Mutating an antibody Fv against a DUF2285 protein

The target is a DUF2285 domain-containing protein from Sphingomonadaceae.

Target sequence: MRTKLLHQAPTGSVVSYDRSHLSLYAALLDAEKAGLDWTDAARTLMGINPAAVGAEECWTSHLERARWIVRDGLGNAILAFGQRE

Starting Fv, with each chain numbered sequentially: VH: EVQLQESGPSLVKPSQTLSLTCSVTGDSVKRRIWSWIRKFPGNKLEYMGYISSSGTTGYHPSLKSRISITRDTSKNQHYLQLSSVTTEDTATYYCANVDLGYWGEGTLVTVSA VL: DIVLTQSPATLSVTPGDSVSLSCRASQSVKDWLHWYQQKSHESPRLLIKYATELVSGIPSRFSGSGSGTDFTLSINSVETEDFGMYFCQQSEDDISTFGGGTKLEIK

A model of the two together, with the target as the first chain:
Amino acid sequence: MRTKLLHQAPTGSVVSYDRSHLSLYAALLDAEKAGLDWTDAARTLMGINPAAVGAEECWTSHLERARWIVRDGLGNAILAFGQRE
Amino acid sequence: EVQLQESGPSLVKPSQTLSLTCSVTGDSVKRRIWSWIRKFPGNKLEYMGYISSSGTTGYHPSLKSRISITRDTSKNQHYLQLSSVTTEDTATYYCANVDLGYWGEGTLVTVSA
Amino acid sequence: DIVLTQSPATLSVTPGDSVSLSCRASQSVKDWLHWYQQKSHESPRLLIKYATELVSGIPSRFSGSGSGTDFTLSINSVETEDFGMYFCQQSEDDISTFGGGTKLEIK
């Protein structure tokens, strides 16, 4: 099922957008770990034009959201995704 | 705080190569994606292409055979080369980071015999 | 190439009039459509991003609407500083394109 990519990732508690973008969040964190350049990652993983107005903000907000949900927000990440650290 | 300055010749003859430099201060050329845009007489804008932080380029299809965008991260500059120019390439050339809204002042390049 | 067609090419108005500028895309750009103002001897200035989002510092008399292929920039009660060129730009495609522009001029 294809879902729309927001220009800015959500903030606050986990919402349905996050649940529908779990694979994207994981891919962004994998790209970060691999040292992939953000402009290449945005194009290939998010399907956005990295030269576009707002592209870096779109990238940054989604990466920060992924970190918070998957990596940094231990309690919320565990409850939302079922992940264990 | 980020400043972009275009430099290069204001007059180029047909069939020659147009070469422009964009000097960046207040940010790192390596860290950002940088674009060239031109405005023709008659106020038409054309997005020419970009160079990404990884050095990957993307070019307007109509220009692909004669455009080259490069950079020198040690000088914090990026460059436009447009070969085989004609009078139709007369325009004001801008370097920019379109995402953050940083534009140079533009430089008029006239292609004339 | 995604072609953006702006209409009208020229719009002659008196300060205080309200106007709408049209931008039509040859294929869907979703909401990756942005509006710029460019006055003589200046670089383009971003007014609206993502079709509808007013950029910080831009007067509230500017607004944008539309999605997909049909987009509108509206100026409620044109002021003398608003005269100049207006361009739409799509960034859905890998290589961005601009519309042909609408010149807003004093009647």
């Amino acid at each position: 099922m294809r879902t729309k990519l927001l220009h800015q990732a959500p903030t606050g508690s986990v919402v349905s957008y996050d649940r529908s973008h779990l694979s994207l969040y994981a891919a962004l964190l994998d790209a970060e770990k691999a040292g992939l350049d953000w402009t290449d990652a945005a194009r290939t993983l998010m399907g956005i034009n990295p030269a576009a107005v707002g592209a870096e903000e779109c990238w940054t907000s989604h990466l920060e959201r992924a970190r918070w949900i998957v990596r940094d927000g231990l309690g919320n990440a565990i409850l939302a995704f079922g992940q264990r650290e | 705080e980020v400043q972009l300055q275009e430099s290069g010749p204001s007059l180029v003859k047909p069939s020659q190569t147009l070469s422009l430099t964009c000097s960046v201060t207040g940010d790192s050329v390596k860290r950002r994606i940088w674009s060239w845009i031109r405005k023709f007489p008659g106020n038409k804008l054309e997005y020419m292409g970009y160079i990404s932080s990884s050095g990957t380029t993307g070019y307007h299809p109509s220009l692909k055979s004669r455009i080259s965008i490069t950079r020198d991260t040690s000088k914090n500059q990026h460059y436009l080369q447009l070969s085989s120019v004609t009078t139709e390439d007369t325009a004001t050339y801008y370097c920019a980071n379109v995402d953050l809204g940083y534009w140079g002042e533009g430089t008029l390049v006239t292609v004339s015999a | 190439d995604i072609v953006l067609t702006q209409s009208p090419a020229t719009l002659s108005v008196t300060p205080g009039d309200s106007v709408s500028l049209s931008c039509r895309a040859s294929q869907s750009v979703k909401d990756w459509l942005h509006w710029y103002q460019q006055k003589s001897h200046e670089s383009p200035r971003l007014l609206i991003k993502y079709a509808t989002e007013l950029v910080s510092g831009i007067p509230s008399r500017f607004s944008g609407s539309g999605s997909g292929t049909d987009f509108t920039l509206s100026i409620n009660s044109v002021e003398t500083e608003d005269f100049g060129m207006y361009f739409c730009q799509q960034s859905e495609d890998d290589i961005s394109t601009f519309g042909g522009g609408t010149k807003l001029e004093i009647k």

Every structure and binding outcome described here is computed rather than measured.

Round 1 tries light D31N/H34N/D94N. Light D31 hydrogen-bonds to target H7, light H34 rests against target V53, and light D94 forms a salt bridge with target R43. Modeling suggests that the binder loses much of its affinity. No reliable pose emerges, so the cost of removing negative charge cannot be separated from that of removing the histidine.

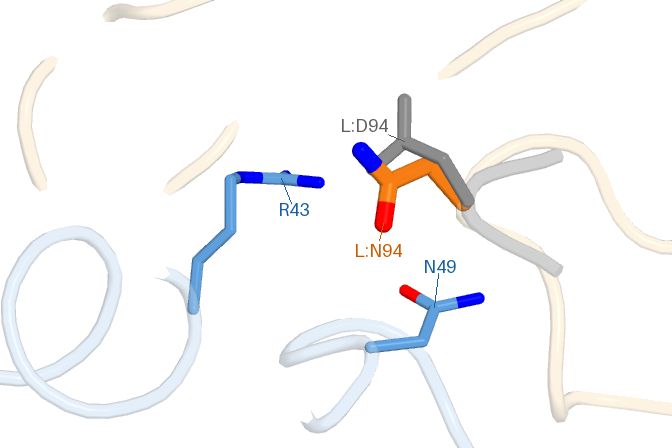
Light D94N overlaid on the earlier pose near target R43 and N49, with the old side chain gray, the new one orange and target residues blue. Throughout, dashed lines are the polar contacts of just the one model drawn; the text counts only contacts that most of the models share.

Round 2 tries heavy R31H/S35G. Heavy R31 grazes target W38, and heavy S35 makes no lasting target contact. The variant's predicted binding falls far below that of the starting design. It cannot be placed with confidence, and those sparse contacts do not explain the loss.

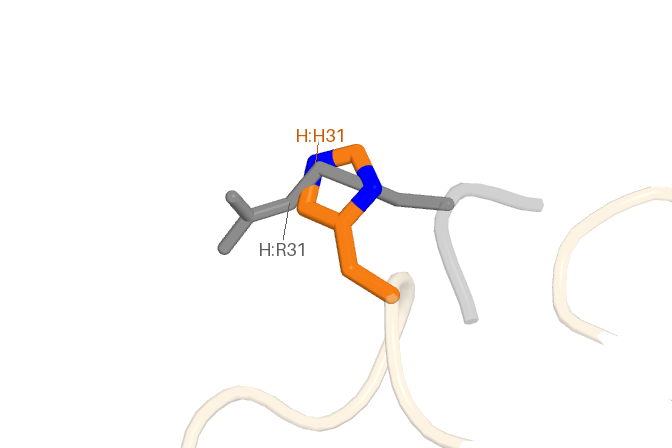
Heavy R31H, with no target residue near enough to draw.

Round 3 tries heavy Y50F/S52Y/S53M. Heavy Y50 and S53 hydrogen-bond to target R43 and D37, respectively, while heavy S52 touches target T39. Versus the starting design, this is probably a much weaker binder. Its pose is uncertain, but lost hydrogen bonds and added bulk are both plausible causes.

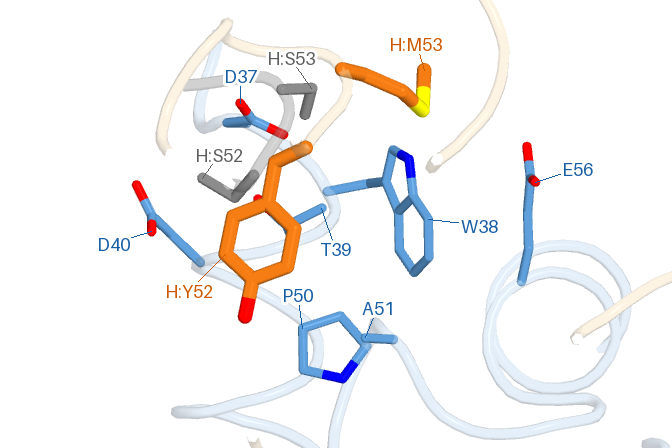
Heavy S52Y/S53M near target D37, T39 and D40.

Round 4 tries heavy I33L/L100K. Heavy I33 lies against target P50 and A51, while heavy L100 has no consistent partner. In the model, this mutant looks like an improvement, and both mutations are carried forward. Heavy L33 keeps the same nonpolar contacts, and heavy K100 forms a salt bridge with target E56. That charge pair is the likelier contributor, though it is not tested alone.

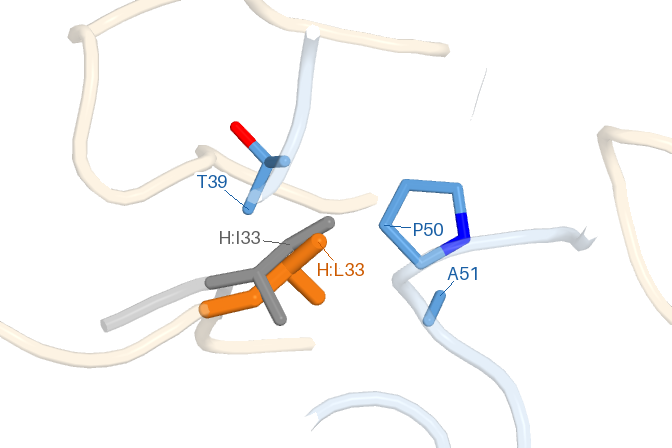
Heavy I33L near target T39, P50 and A51.

Round 5 combines heavy D99K with light S91G. Heavy D99 hydrogen-bonds to the target backbone from G54 to E56, and light S91 touches target A52. Introduce these and you get a large decline in predicted binding, with no dependable pose. Although lysine complements the charge of target E56, it may be too long to fit against that backbone.

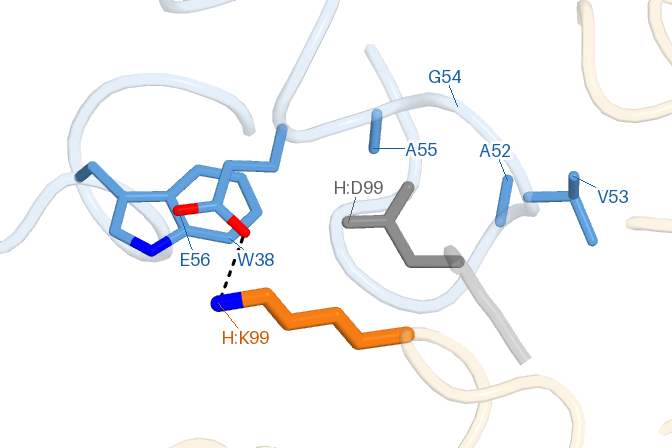
Heavy D99K near target G54, A55 and E56.

Round 6 combines heavy S52R with light D94T, changing the residues that touch target T39 and pair with target R43. Modeling suggests that the binder loses affinity. Heavy R52 gains a salt bridge to target D40 but sits near target R43, which loses its bonds to light D94 and heavy Y50. Trading those partners for a repelling charge may outweigh the gain.

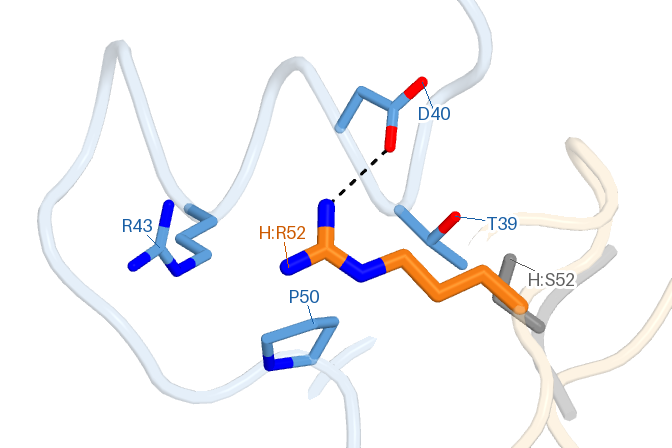
Heavy S52R near target T39, D40 and R43.

Round 7 tries light D94T/S96R. Light D94 pairs with target R43, while light S96 only brushes target N49. The variant is predicted to underperform the best design so far by a wide margin. No trustworthy pose results, but a more positive loop may again be unwelcome near target R43.

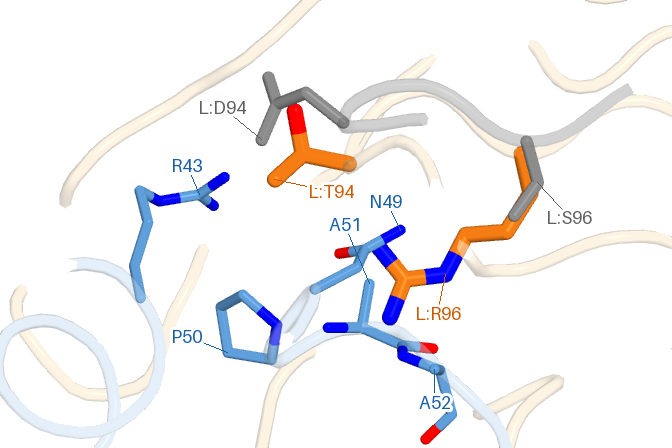
Light D94T/S96R overlaid on the earlier pose near target R43 and N49.

Round 8 tries heavy L33F/S52P. Heavy L33 covers target P50 and A51, and heavy S52 meets target T39. Versus the best design so far, this is probably a far weaker binder. Its placement is unresolved; the ring might crowd the interface, or proline might distort CDR-H2.

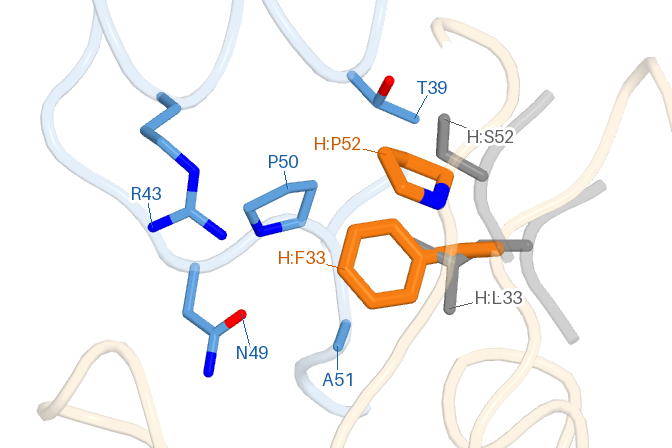
Heavy L33F/S52P near target T39, P50 and A51.

Round 9 tries light W32S/S91L. Light W32 spans target H7, I48 and A52, and light S91 touches target A52 and makes a backbone hydrogen bond to target N49. As modeled, the mutant looks like a step backward. Light S32 makes no steady contact, while light L91 keeps the packing but loses the hydrogen bond. Serine probably cannot replace the broad surface of tryptophan.

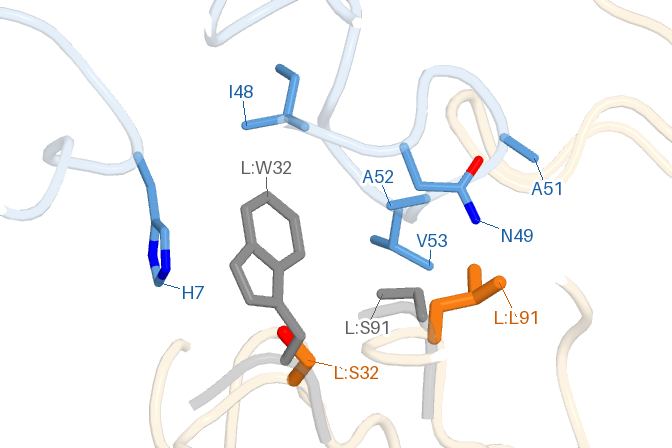
Light W32S/S91L near target H7, I48, N49 and A52.

Round 10 tries heavy R32K/D99S. Heavy R32 pairs with target E56, while heavy D99 holds the target backbone close to that same glutamate. Introduce these and predicted binding improves, so both are kept. Heavy K32 retains the salt bridge and adds packing, and heavy S99 still hydrogen-bonds to the backbone. Serine likely helps by doing a similar job without charge repulsion, though the lysine may share the credit.

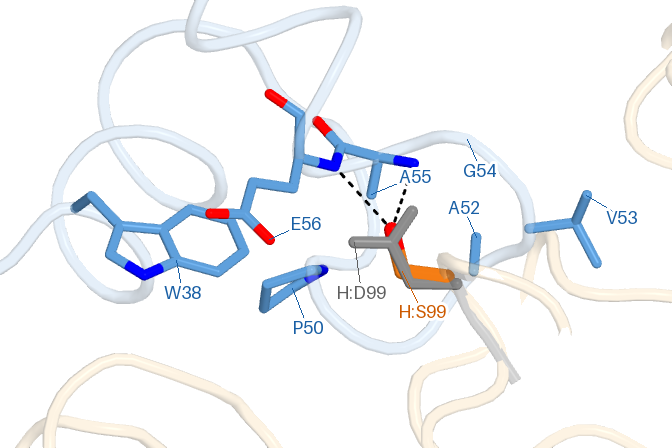
Heavy D99S near target G54, A55 and E56.

Round 11 combines heavy Y50H with light D31S/D93E. Heavy Y50 hydrogen-bonds to target R43, light D31 engages target K4 and H7, and the light D93 backbone bonds to target N49. Modeling suggests a loss of affinity. Heavy H50 touches target A51 but misses R43, and light S31 keeps target H7 but loses the K4 salt bridge. Either loss could matter, while light E93 preserves its backbone bond.

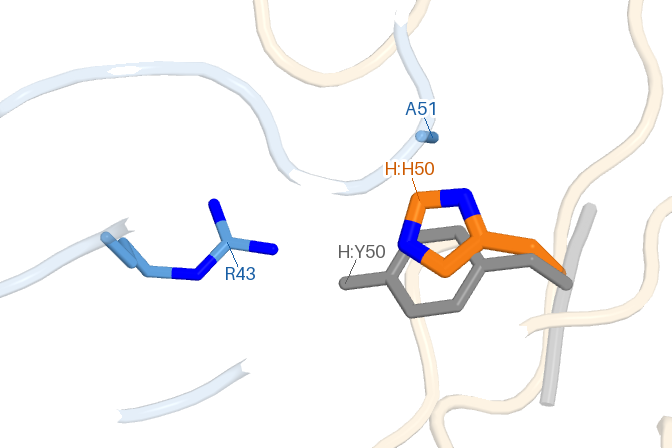
Heavy Y50H near target R43 and A51.

Round 12 tries light Y50Q/E92Q. Light Y50 leans on target H7 and bonds to the target V53 backbone, while light E92 scarcely reaches target N49. Predicted binding roughly parallels the best design so far, which stays unchanged. Light Q50 keeps both contacts and adds a hydrogen bond to target H7, suggesting that the aromatic ring is dispensable. Target E57 switches partners from light K49 to heavy K100.

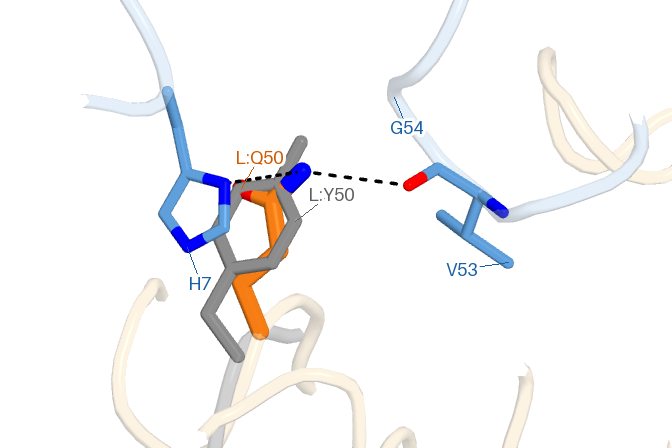
Light Y50Q near target H7, V53 and G54.

Round 13 tries heavy K32F/S54K. Heavy K32 pairs with target E56, and heavy S54 touches target D37 and hydrogen-bonds to target D40. Versus the best design so far, this is probably a much weaker binder. Heavy F32 hardly reaches the glutamate, heavy K54 forms no salt bridge, and heavy S53 loses its bonds to target D37 and T39. New contacts elsewhere apparently cannot repay these polar losses.

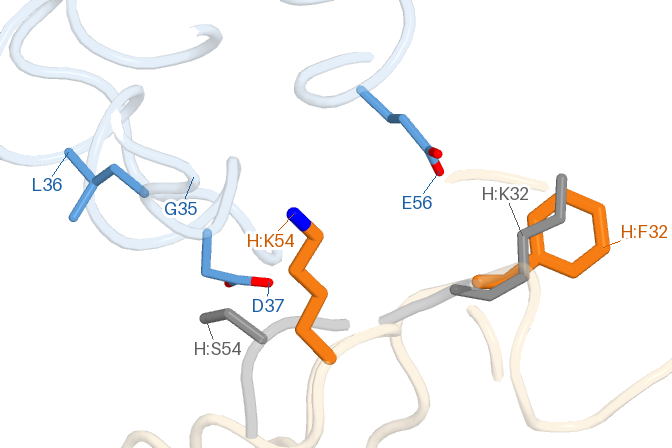
Heavy K32F/S54K near target D37 and E56, with the old binder overlaid on the new pose.

Round 14 combines heavy S54A with light D93G, replacing residues that hydrogen-bond to target D40 and N49, respectively. In the prediction, this looks like a step backward. Heavy A54 gains a backbone bond to target D37 but releases D40. Light G93 keeps its bond to target N49, while light S91 loses its own. The missing hydroxyl or a looser CDR-L3 could be responsible.

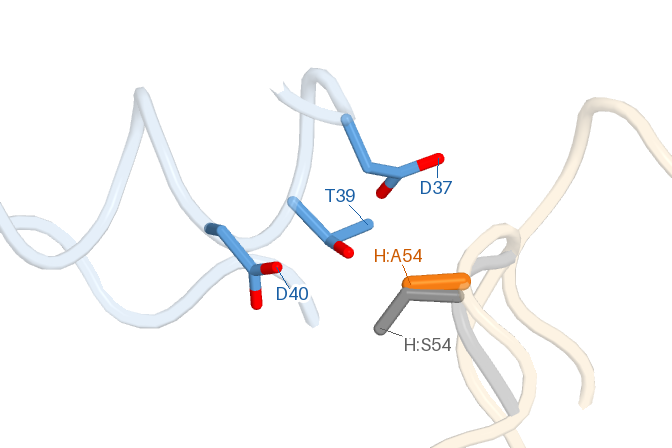
Heavy S54A near target D37, T39 and D40.

Round 15 combines heavy T56R/V98G with light Y50S. Heavy T56 grazes target D40, heavy V98 grazes target A51 and V53, and light Y50 contacts target H7 and V53. Introduce these and you get better predicted binding, so all are carried forward. Heavy R56 forms a salt bridge with target D40, light S50 hydrogen-bonds to target H7, and heavy K100 pairs with target E57. Better charge matching is a plausible reason, though no mutation is isolated.

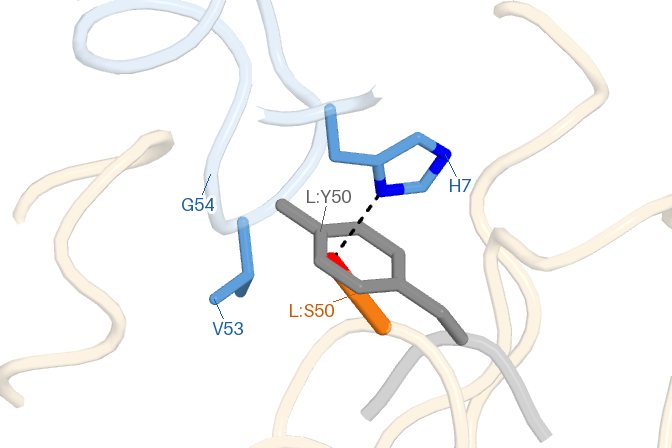
Light Y50S near target H7, V53 and G54.

Round 16 combines heavy R31K with light S91G/D94E. The heavy R31 backbone bonds to target W38, light S91 contacts target N49 and A52, and light D94 pairs with target R43. Modeling suggests that affinity stays about the same, and the mutations are not kept. Heavy K31 and light G91 retain their backbone bonds, but target R43 loses both its salt bridge and its bond to heavy Y50. Retaining negative charge may therefore matter more than that exact pairing. The tolerance of light S91G here also points toward heavy D99K as the problem in round 5.

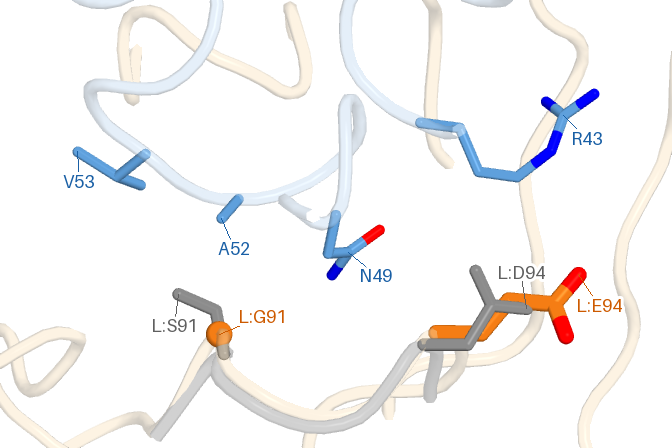
Light S91G/D94E near target R43, N49 and A52.

The best design overall comes from round 15 and carries heavy R32K/I33L/T56R/V98G/D99S/L100K with light Y50S. It is predicted to bind far better than the start, with a confidently modeled interface.

Final sequence: VH: EVQLQESGPSLVKPSQTLSLTCSVTGDSVKRKLWSWIRKFPGNKLEYMGYISSSGRTGYHPSLKSRISITRDTSKNQHYLQLSSVTTEDTATYYCANGSKGYWGEGTLVTVSA VL: DIVLTQSPATLSVTPGDSVSLSCRASQSVKDWLHWYQQKSHESPRLLIKSATELVSGIPSRFSGSGSGTDFTLSINSVETEDFGMYFCQQSEDDISTFGGGTKLEIK

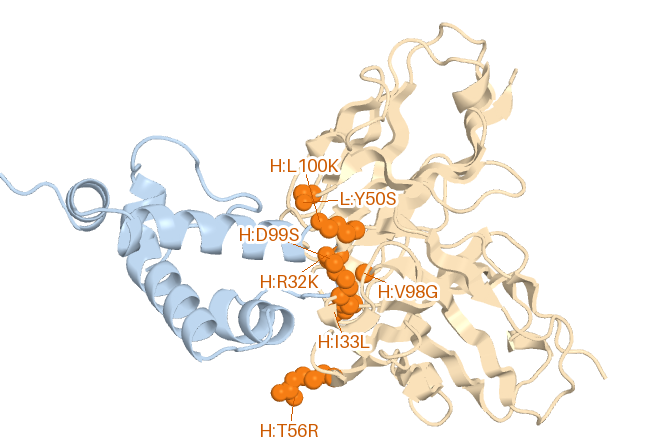
The whole final complex, with the target pale blue, the binder pale orange and side chains that differ from the start as orange spheres.

For this target, the predictions favor positive side chains at heavy 32, 56 and 100, facing target E56, D40 and E57, and negative ones at light 31 and 94, near target K4 and R43. They favor serines at heavy 52 to 54, beside target D37, T39 and D40, and a small, neutral, polar residue at heavy 99, against the target G54 backbone. Packing comes from a midsized aliphatic residue at heavy 33 on target P50 and A51, and from light W32 across target H7, I48 and A52. Light 50 accepts a smaller hydrogen-bonding partner for target H7.

Because the mutations come in groups, these preferences remain inferences. The predictions argue against bulky residues at heavy 52 to 54 or 99, phenylalanine at heavy 32 or 33, shrinking light W32, and making CDR-L3 more positive near target R43.